Minibinder design against a 3-hydroxybutyryl-CoA epimerase

The target is a Syntrophoarchaeum protein annotated as a 3-hydroxybutyryl-CoA epimerase, possibly just one domain of it.

Target sequence: MGFLLEYRDDWGMIRPFFEGLSEGRLYGTRCPLCEKIYCPPRAHCPSTGCNLSQTEWVELEPKGVLESYTILGLSTQGHIDELPLILGLVRVNGCSTCLMMRVEAERDELSCGARVEVRFREDAKRMRDLYAVLIG

Starting binder, 81 residues: GRRIVNAFVSVEKSPDRPDRFRVEVELFFDDDEYETLTFEVPADKDVLAKAIKAVAPVLFEHEDEDAEYVIEQLRELLERQ

The two are predicted to dock like this:
């Protein structure tokens, strides 16, 4: 049913995304052919008919919708420093994909479809330094 | 071996299958390269929750793990969906 597709690429082409994190800025990429916007970013458009066209960087407002979430109640390998951990699939406004990140909310506040804002920890460098908060 | 220094996890509705999700895990390594692992799973809430739990370690626990071990664990967990 599922399949695994692997390929390798120089992540230097998407380094601007990580640099944006340290500035509290969220970036995605837009395909100039099909106009889809990706966050997380993709250096080349994977849509059928786009011939892997090179994408263009765009700054995104750090707002979106919580499409889905799951709650981790236990640390499975001793690595999670705050429990319970809520992981959410956040669709940043205008994007074709969802980005997974921590959600900071009370369990009884969560609902699919809730509006969220993406926040950045001080000196963010990694995806684990982002989190979503509910904004209504 | 190389180490994972960052990761993205993204999910979208599969463009070719109306009732499937496409889960992509992008792994970024300490040698400035990255790889994308792509899985398609049934568009079922319970299956999606299992997939999210399976990929959570790459967001939070990647620092001291050998990248090839992590990739193999992901394959084993997600290909069985």
């Amino acid at each position: 049913m599922g399949f695994l597709l692997e390929y390798r690429d120089d992540w230097g082409m998407i380094r601007p995304f990580f640099e944006g994190l340290s500035e509290g800025r969220l970036y995605g990429t837009r395909c100039p052919l099909c106009e889809k916007i990706y966050c997380p970013p993709r250096a080349h458009c994977p849509s059928t008919g786009c011939n892997l066209s090179q994408t263009e960087w765009v700054e995104l407002e750090p707002k979106g919708v919580l499409e889905s979430y799951t709650i981790l109640g236990l640390s499975t390998q001793g690595h999670i420093d705050e429990l319970p951990l809520i992981l959410g699939l956040v669709r940043v406004n205008g994007c074709s994909t969802c980005l997974m990140m921590r959600v900071e909310a009370e369990r009884d506040e969560l609902s699919c479809g809730a509006r969220v804002e993406v926040r950045f920890r001080e000196d963010a460098k990694r995806m684990r330094d982002l989190y979503a908060v509910l904004i209504g | 071996g190389r180490r994972i220094v960052n990761a993205f996890v993204s999910v979208e509705k599969s463009p070719d299958r109306p009732d499937r999700f496409r889960v992509e895990v992008e792994l970024f390594f300490d040698d400035d390269e990255y790889e994308t692992l792509t899985f398609e799973v049934p568009a079922d809430k319970d299956v999606l929750a299992k997939a999210i739990k399976a990929v959570a370690p790459v967001l939070f626990e990647h620092e001291d793990e050998d990248a090839e071990y992590v990739i193999e664990q992901l394959r084993e967990l997600l290909e069985r969906q």

The site spans the target's N-terminal segment, a hydrophobic patch around I14, F17, F18 and P40, and a sheet face carrying L87, L89 and M100. The starting binder pairs strand 1 with target C98 and M100, runs strand 3 along the N-terminal segment and lays helix 1 over the sheet. All structures and binding outcomes here are predictions, with no measured affinities behind them.

Substitutions are always in the binder. Each mutant is made from and compared with the template, the best design so far.

Mutant 1. With F8W, F29W and E68R, the mutant is predicted to bind about as well as the template. On strand 1, W8 keeps the phenylalanine's contacts with target F17, F18, P40, P41 and M127 and adds I14. W29 retains a backbone hydrogen bond to target W11, while R68 brings a like charge near target R8. The changes may be individually minor or may cancel, and none is kept.

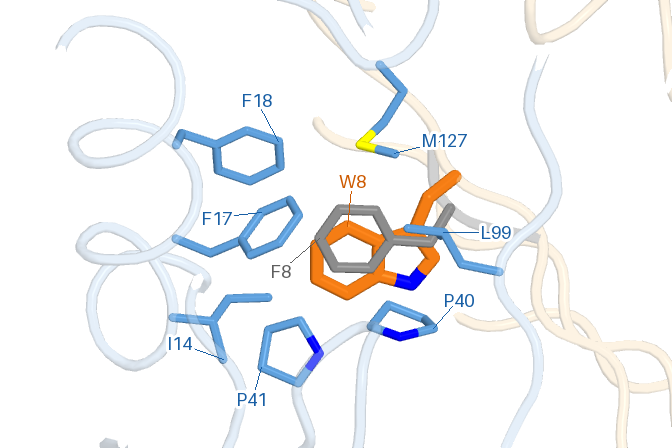
F8W among target I14, F17, F18, P40 and M127, with the old side chain gray, the new one orange and target residues blue. Throughout, dashed lines are the polar contacts of just the one model drawn; the text goes by what most predictions agree on, which may be fewer bonds.

Mutant 2. A56R with E63D has a looser predicted hold than the template. In helix 1, A56 only grazes target L72 and L87, whereas arginine lies against L72, I80 and L85. The shorter D63 loses the glutamate's salt bridges to target R126 and R128. That loss, or a charge placed among hydrophobic residues, could explain the decline.

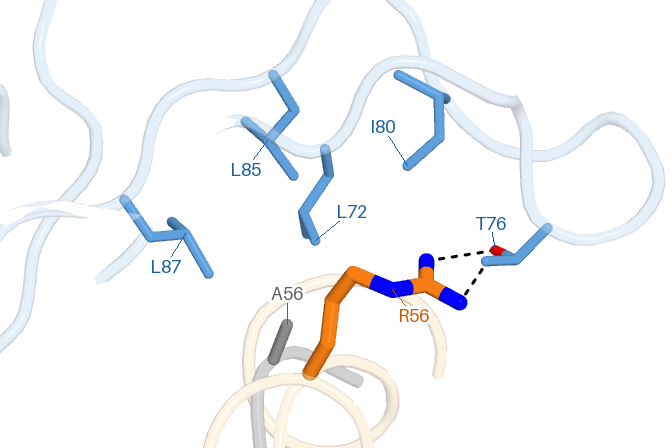
A56R beside target L72, I80, L85 and L87.

Mutant 3. The computed effect of V9W, R20G and E24Y on binding is unfavorable. W9 preserves the backbone pairing and packing with target M100, and position 20 has no steady contact either way. On strand 2, Y24 trades a salt bridge with target R42 for packing against it. The missing charge is a plausible cost, though glycine may also destabilize the strand.

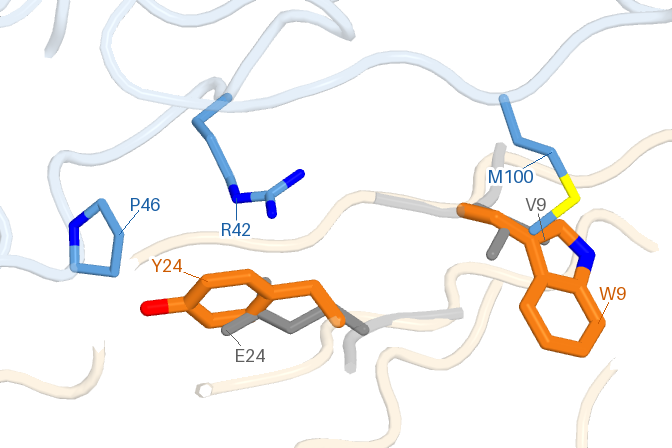
V9W and E24Y with target R42, P46 and M100.

Mutant 4. In the modelled complex, the N6L, E63W mutant binds far less favorably than the template. It has no reliable pose, so its contacts are unknown. In the template, N6 on strand 1 hydrogen-bonds to the backbone of target K125 and M127, and E63 pairs with target R126 and R128. Neither replacement can reproduce that polar chemistry.

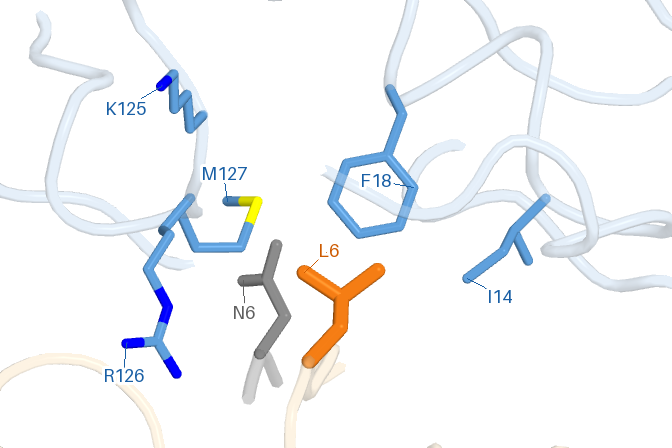
N6L near target F18, K125, R126 and M127.

Mutant 5. F8I ranks above the template for predicted binding. Isoleucine keeps contact with target F17, F18, P40 and M127 and gives up P41, while binder F60 picks up target R102. The patch apparently does not need an aromatic ring. A β-branched side chain may suit the strand better, although the contacts alone do not explain the gain. This mutant becomes the template.

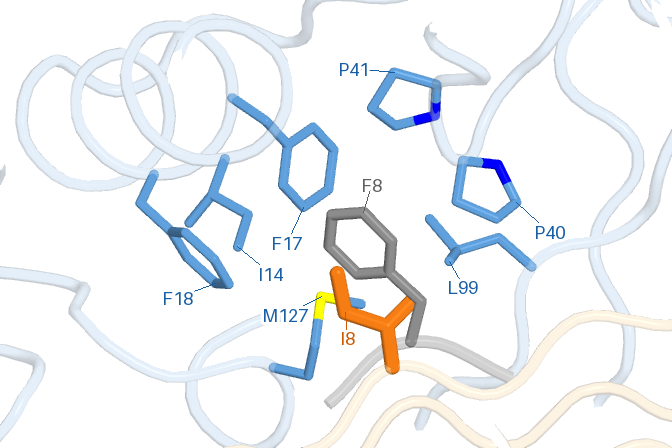
F8I among target F17, F18, P40, P41 and M127.

Mutant 6. S10T, E35V and P57E together are predicted to bind tighter than the template. T10 adds target T97 to the serine's contact with P40. On strand 3, E35 has no steady partner in this template, whereas valine packs against target L5 and Y7. E57 reaches target L72 and removes a proline from helix 1. Binder I52 and V55 lose some packing. Any of the three substitutions could contribute, and all are carried forward.

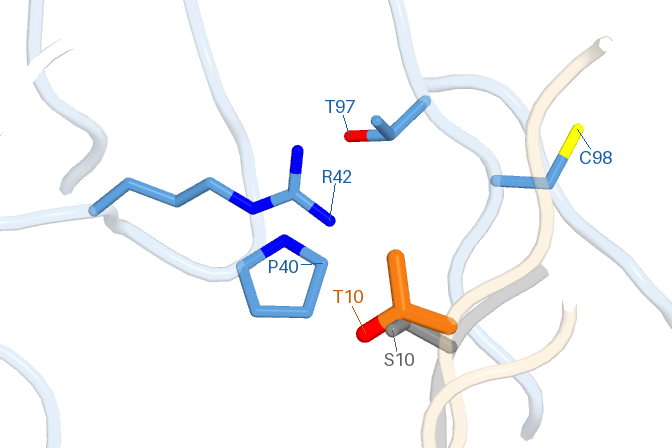
S10T beside target P40, R42, T97 and C98.

Mutant 7. Judged against the template, A49V with K53H has a firmer predicted hold. Both lie in helix 1. V49, like the alanine, only skims the target around Y69 and T70. H53 keeps the lysine's packing on target T70 and L72 and adds a hydrogen bond to T70, the likelier source of the gain, though it is not tested alone. Binder I8 also gains target I14. Both substitutions enter the template.

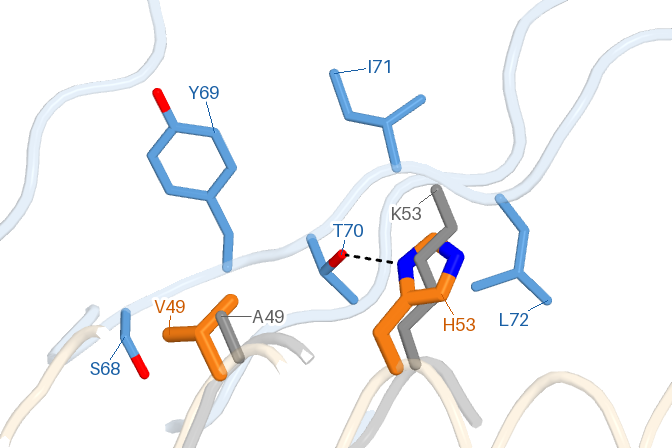
K53H and A49V along target S68, Y69, T70 and L72.

Mutant 8. F39V has essentially no computed effect on binding. F39, on strand 3, rests against target M1 and F3, while valine merely brushes G2. Contacts appear elsewhere, including backbone pairing of binder E40 with target G2. Either these compensate or the ring contributes little. The template keeps F39.

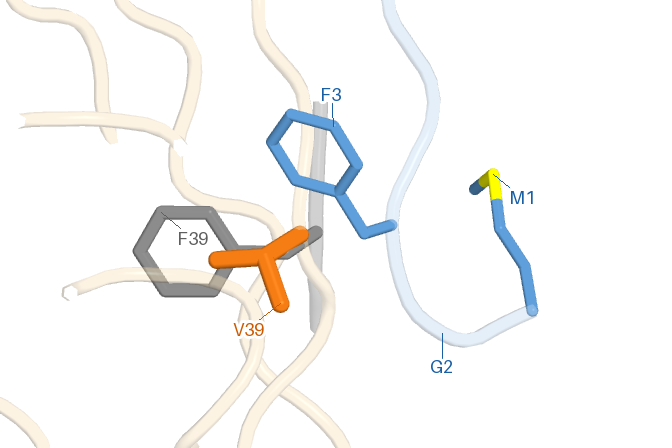
F39V beside target M1, G2 and F3.

Mutant 9. Modelled with the target, F60R binds far less favorably than the template. The helix 1 phenylalanine packs against target L72, L85 and L87, whereas arginine makes only glancing contact with G73 and L85. Binder contacts with target I14 and F3 also drop away. As the only substitution, it suggests that this leucine cluster needs a hydrophobic partner.

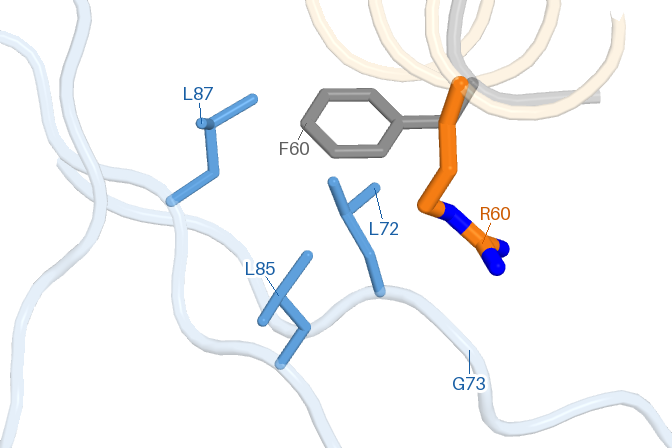
F60R near target L72, G73, L85 and L87.

Mutant 10. The R2E, E12R, V49L mutant ranks far below the template for predicted binding. No dependable pose emerges. In the template, R2 and V49 make little or no contact, but E12 on strand 1 forms a salt bridge with target R42. Reversing that charge is the obvious suspect, though crowding by L49 is also possible.

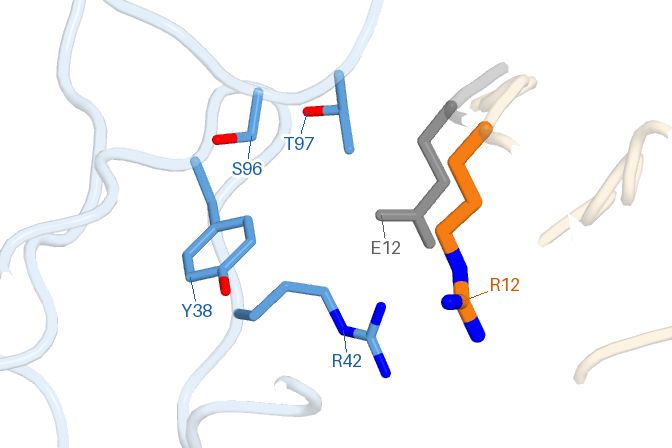
E12R near target Y38, R42, S96 and T97.

Mutant 11. R2Y with N6F is predicted to bind far more weakly than the template. The model cannot place this mutant with confidence. Binder R2 has no steady partner, so suspicion falls on position 6. Like leucine in mutant 4, phenylalanine cannot supply the asparagine's hydrogen bonds to the target backbone at K125 and M127.

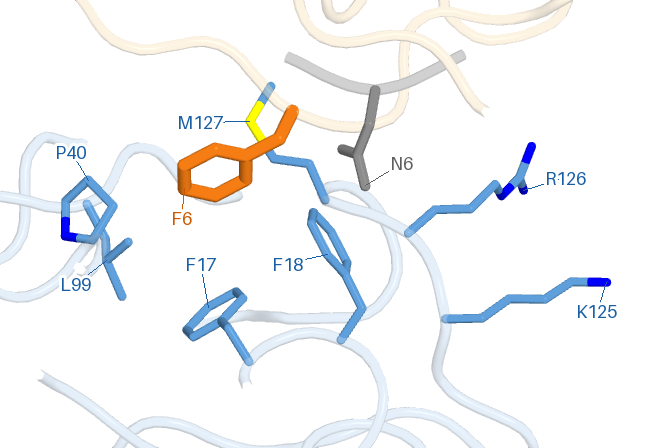
N6F near target F18, K125, R126 and M127.

Mutant 12. With V5Q and E79Y, the predicted hold is neither firmer nor looser than the template's. On strand 1, Q5 only grazes target W11, which valine packs against. In helix 2, Y79 loses the glutamate's contact with target F3. New hydrogen bonds from binder D31 and E68 to target W11 and Y7 may offset these losses. Neither substitution is kept.

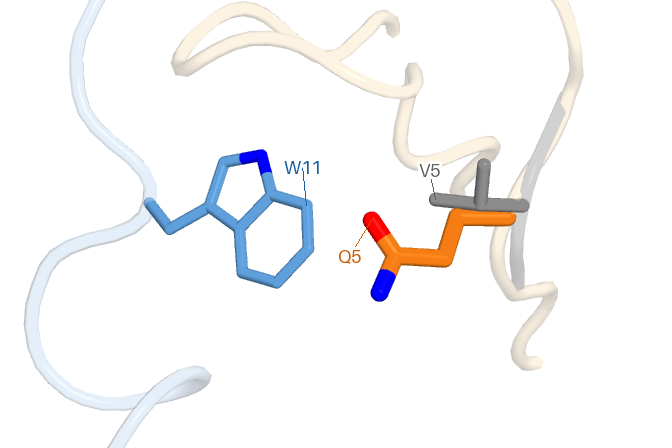
V5Q beside target W11.

Mutant 13. The computed effect of L37R, I52M and E68D is strongly unfavorable. The pose is too uncertain to assign contacts. In the template, L37 on strand 3 packs against target F3 and L5, I52 in helix 1 covers target L89 and M100, and E68 hardly reaches the target. A charge at 37 or a change of shape at 52 could disrupt hydrophobic packing.

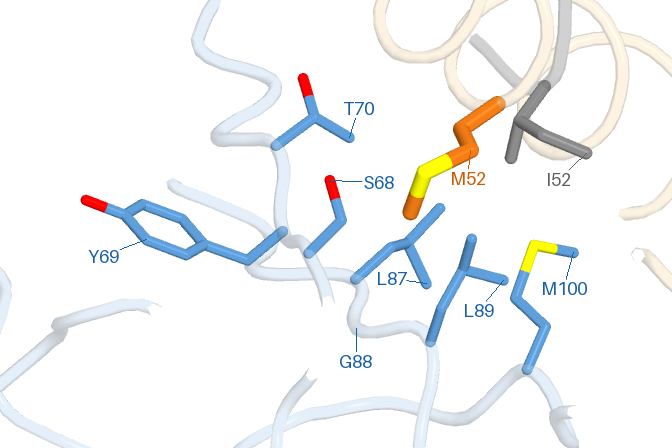
I52M near target T70, L87, L89 and M100.

Mutant 14. In the modelled complex, the R2P, N6D, F60E mutant binds less favorably than the template. Position 2 still has no steady contact. D6 keeps the hydrogen bond to target M127 but loses the one to K125 and the packing on F18. E60 gives up target L87, yet touches L72, I80 and L85 and forms a salt bridge with R102. That bridge may explain why the decline is milder than with F60R.

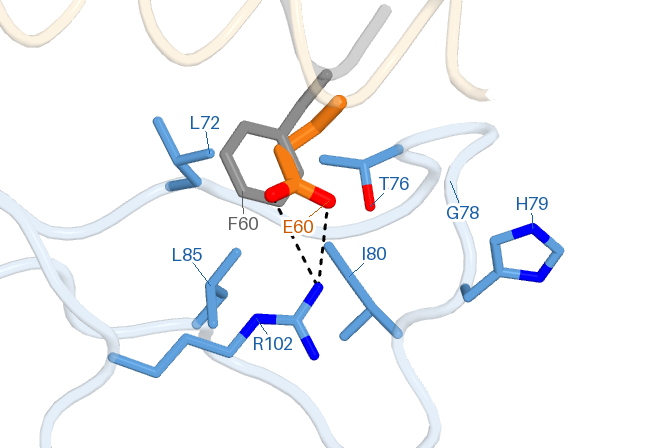
F60E among target L72, I80, L85 and R102.

Mutant 15. K45I with F60H ranks far below the template for predicted binding. It yields no trustworthy pose. K45 in helix 1 has no steady target contact, which points to position 60. Histidine is aromatic, but probably too polar to replace phenylalanine against target L72, L85 and L87.

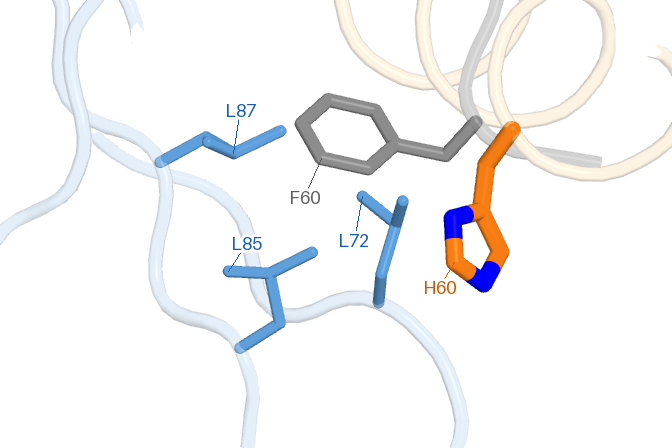
F60H laid onto the template's pose, with target L72, L85 and L87.

Mutant 16. T38F is predicted to bind more weakly than the template. On strand 3, T38 pairs backbone to backbone with target L4. F38 packs against target F3 and L4 but loses that hydrogen bond, and the salt bridge from binder D32 to target R15 also disappears. Strand pairing seems to matter more here than added hydrophobic surface.

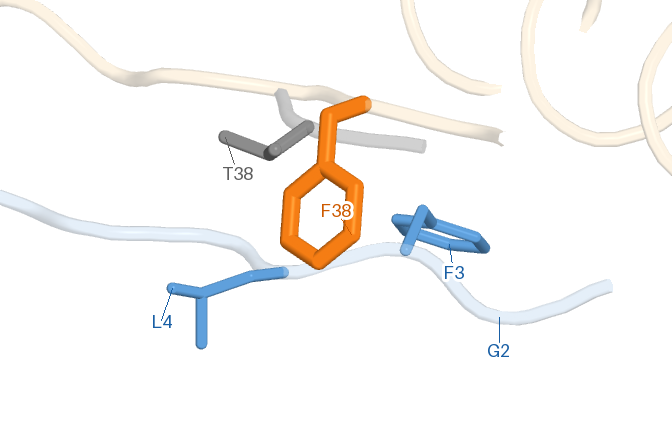
T38F beside target G2, F3 and L4.

Mutant 17. Judged against the template, V35K has a far looser predicted hold. No convincing pose remains. Valine packs against target L5 and Y7, and a flexible, charged lysine is probably a poor substitute. The earlier designs do dock with glutamate here, so the trouble may lie with positive charge, perhaps because target R8 is nearby.

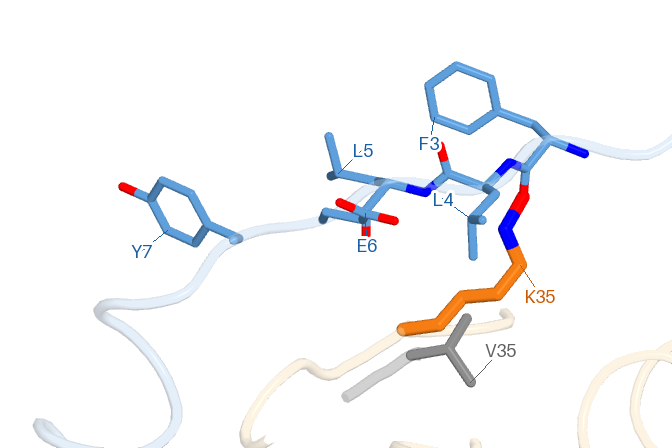
V35K near target L5, E6 and Y7.

Mutant 18. The computed effect of I8F, F28Y and H53K is strongly unfavorable. F8 touches the same target residues as I8, so contacts reveal no cost there, although mutant 5 favors isoleucine. On strand 2, Y28 keeps target W11 and I14 but loses F18, possibly because its hydroxyl suits the patch poorly. K53 loses both the hydrogen bond and the packing with target T70. The separate costs cannot be assigned.

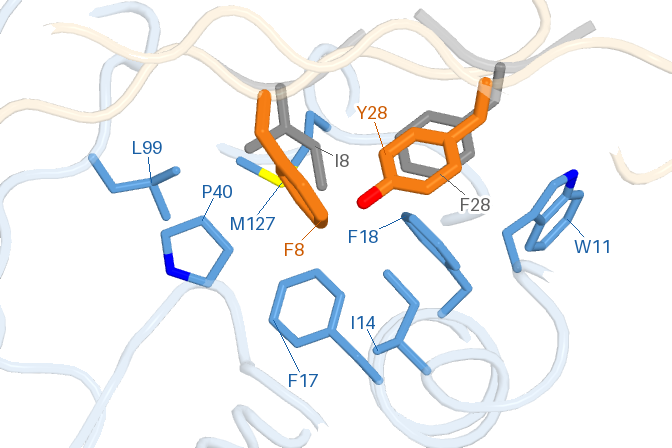
I8F and F28Y among target W11, I14, F17, F18 and M127.

The best design is mutant 7, which carries F8I, S10T, E35V, A49V, K53H and P57E. It is predicted to bind far better than the starting binder, with a confidently modelled interface.

Final sequence: GRRIVNAIVTVEKSPDRPDRFRVEVELFFDDDEYVTLTFEVPADKDVLVKAIHAVAEVLFEHEDEDAEYVIEQLRELLERQ

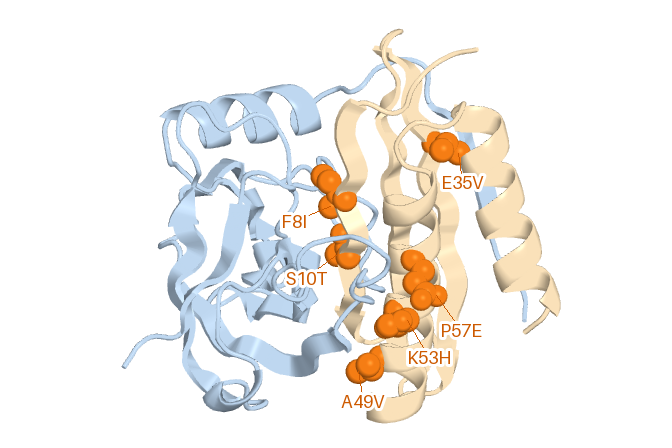
The final complex, with the target pale blue, the binder pale orange and side chains that differ from the start as orange spheres.

The predictions favor a binder that pairs strand 1 with target C98 and M100, pairs strand 3 with the target's N-terminal segment, and covers the adjoining hydrophobic surfaces. Single substitutions support isoleucine over phenylalanine at binder position 8, phenylalanine at 60 against the target's leucine cluster, valine at 35 against target L5 and Y7, and threonine at 38, where backbone pairing is preserved.

With less certainty, combined substitutions favor N6 for hydrogen bonds to the target backbone, H53 against target T70, and hydrophobic F28, L37 and I52. They also favor glutamates at 12 and 24 facing target R42, and at 63 facing target R128. Binder positions 5, 39 and 79 appear more tolerant. The predictions argue against charged or polar residues at 60, lysine at 35, phenylalanine at 38, large hydrophobic residues at 6, and removing the negative charges that face the target's arginines.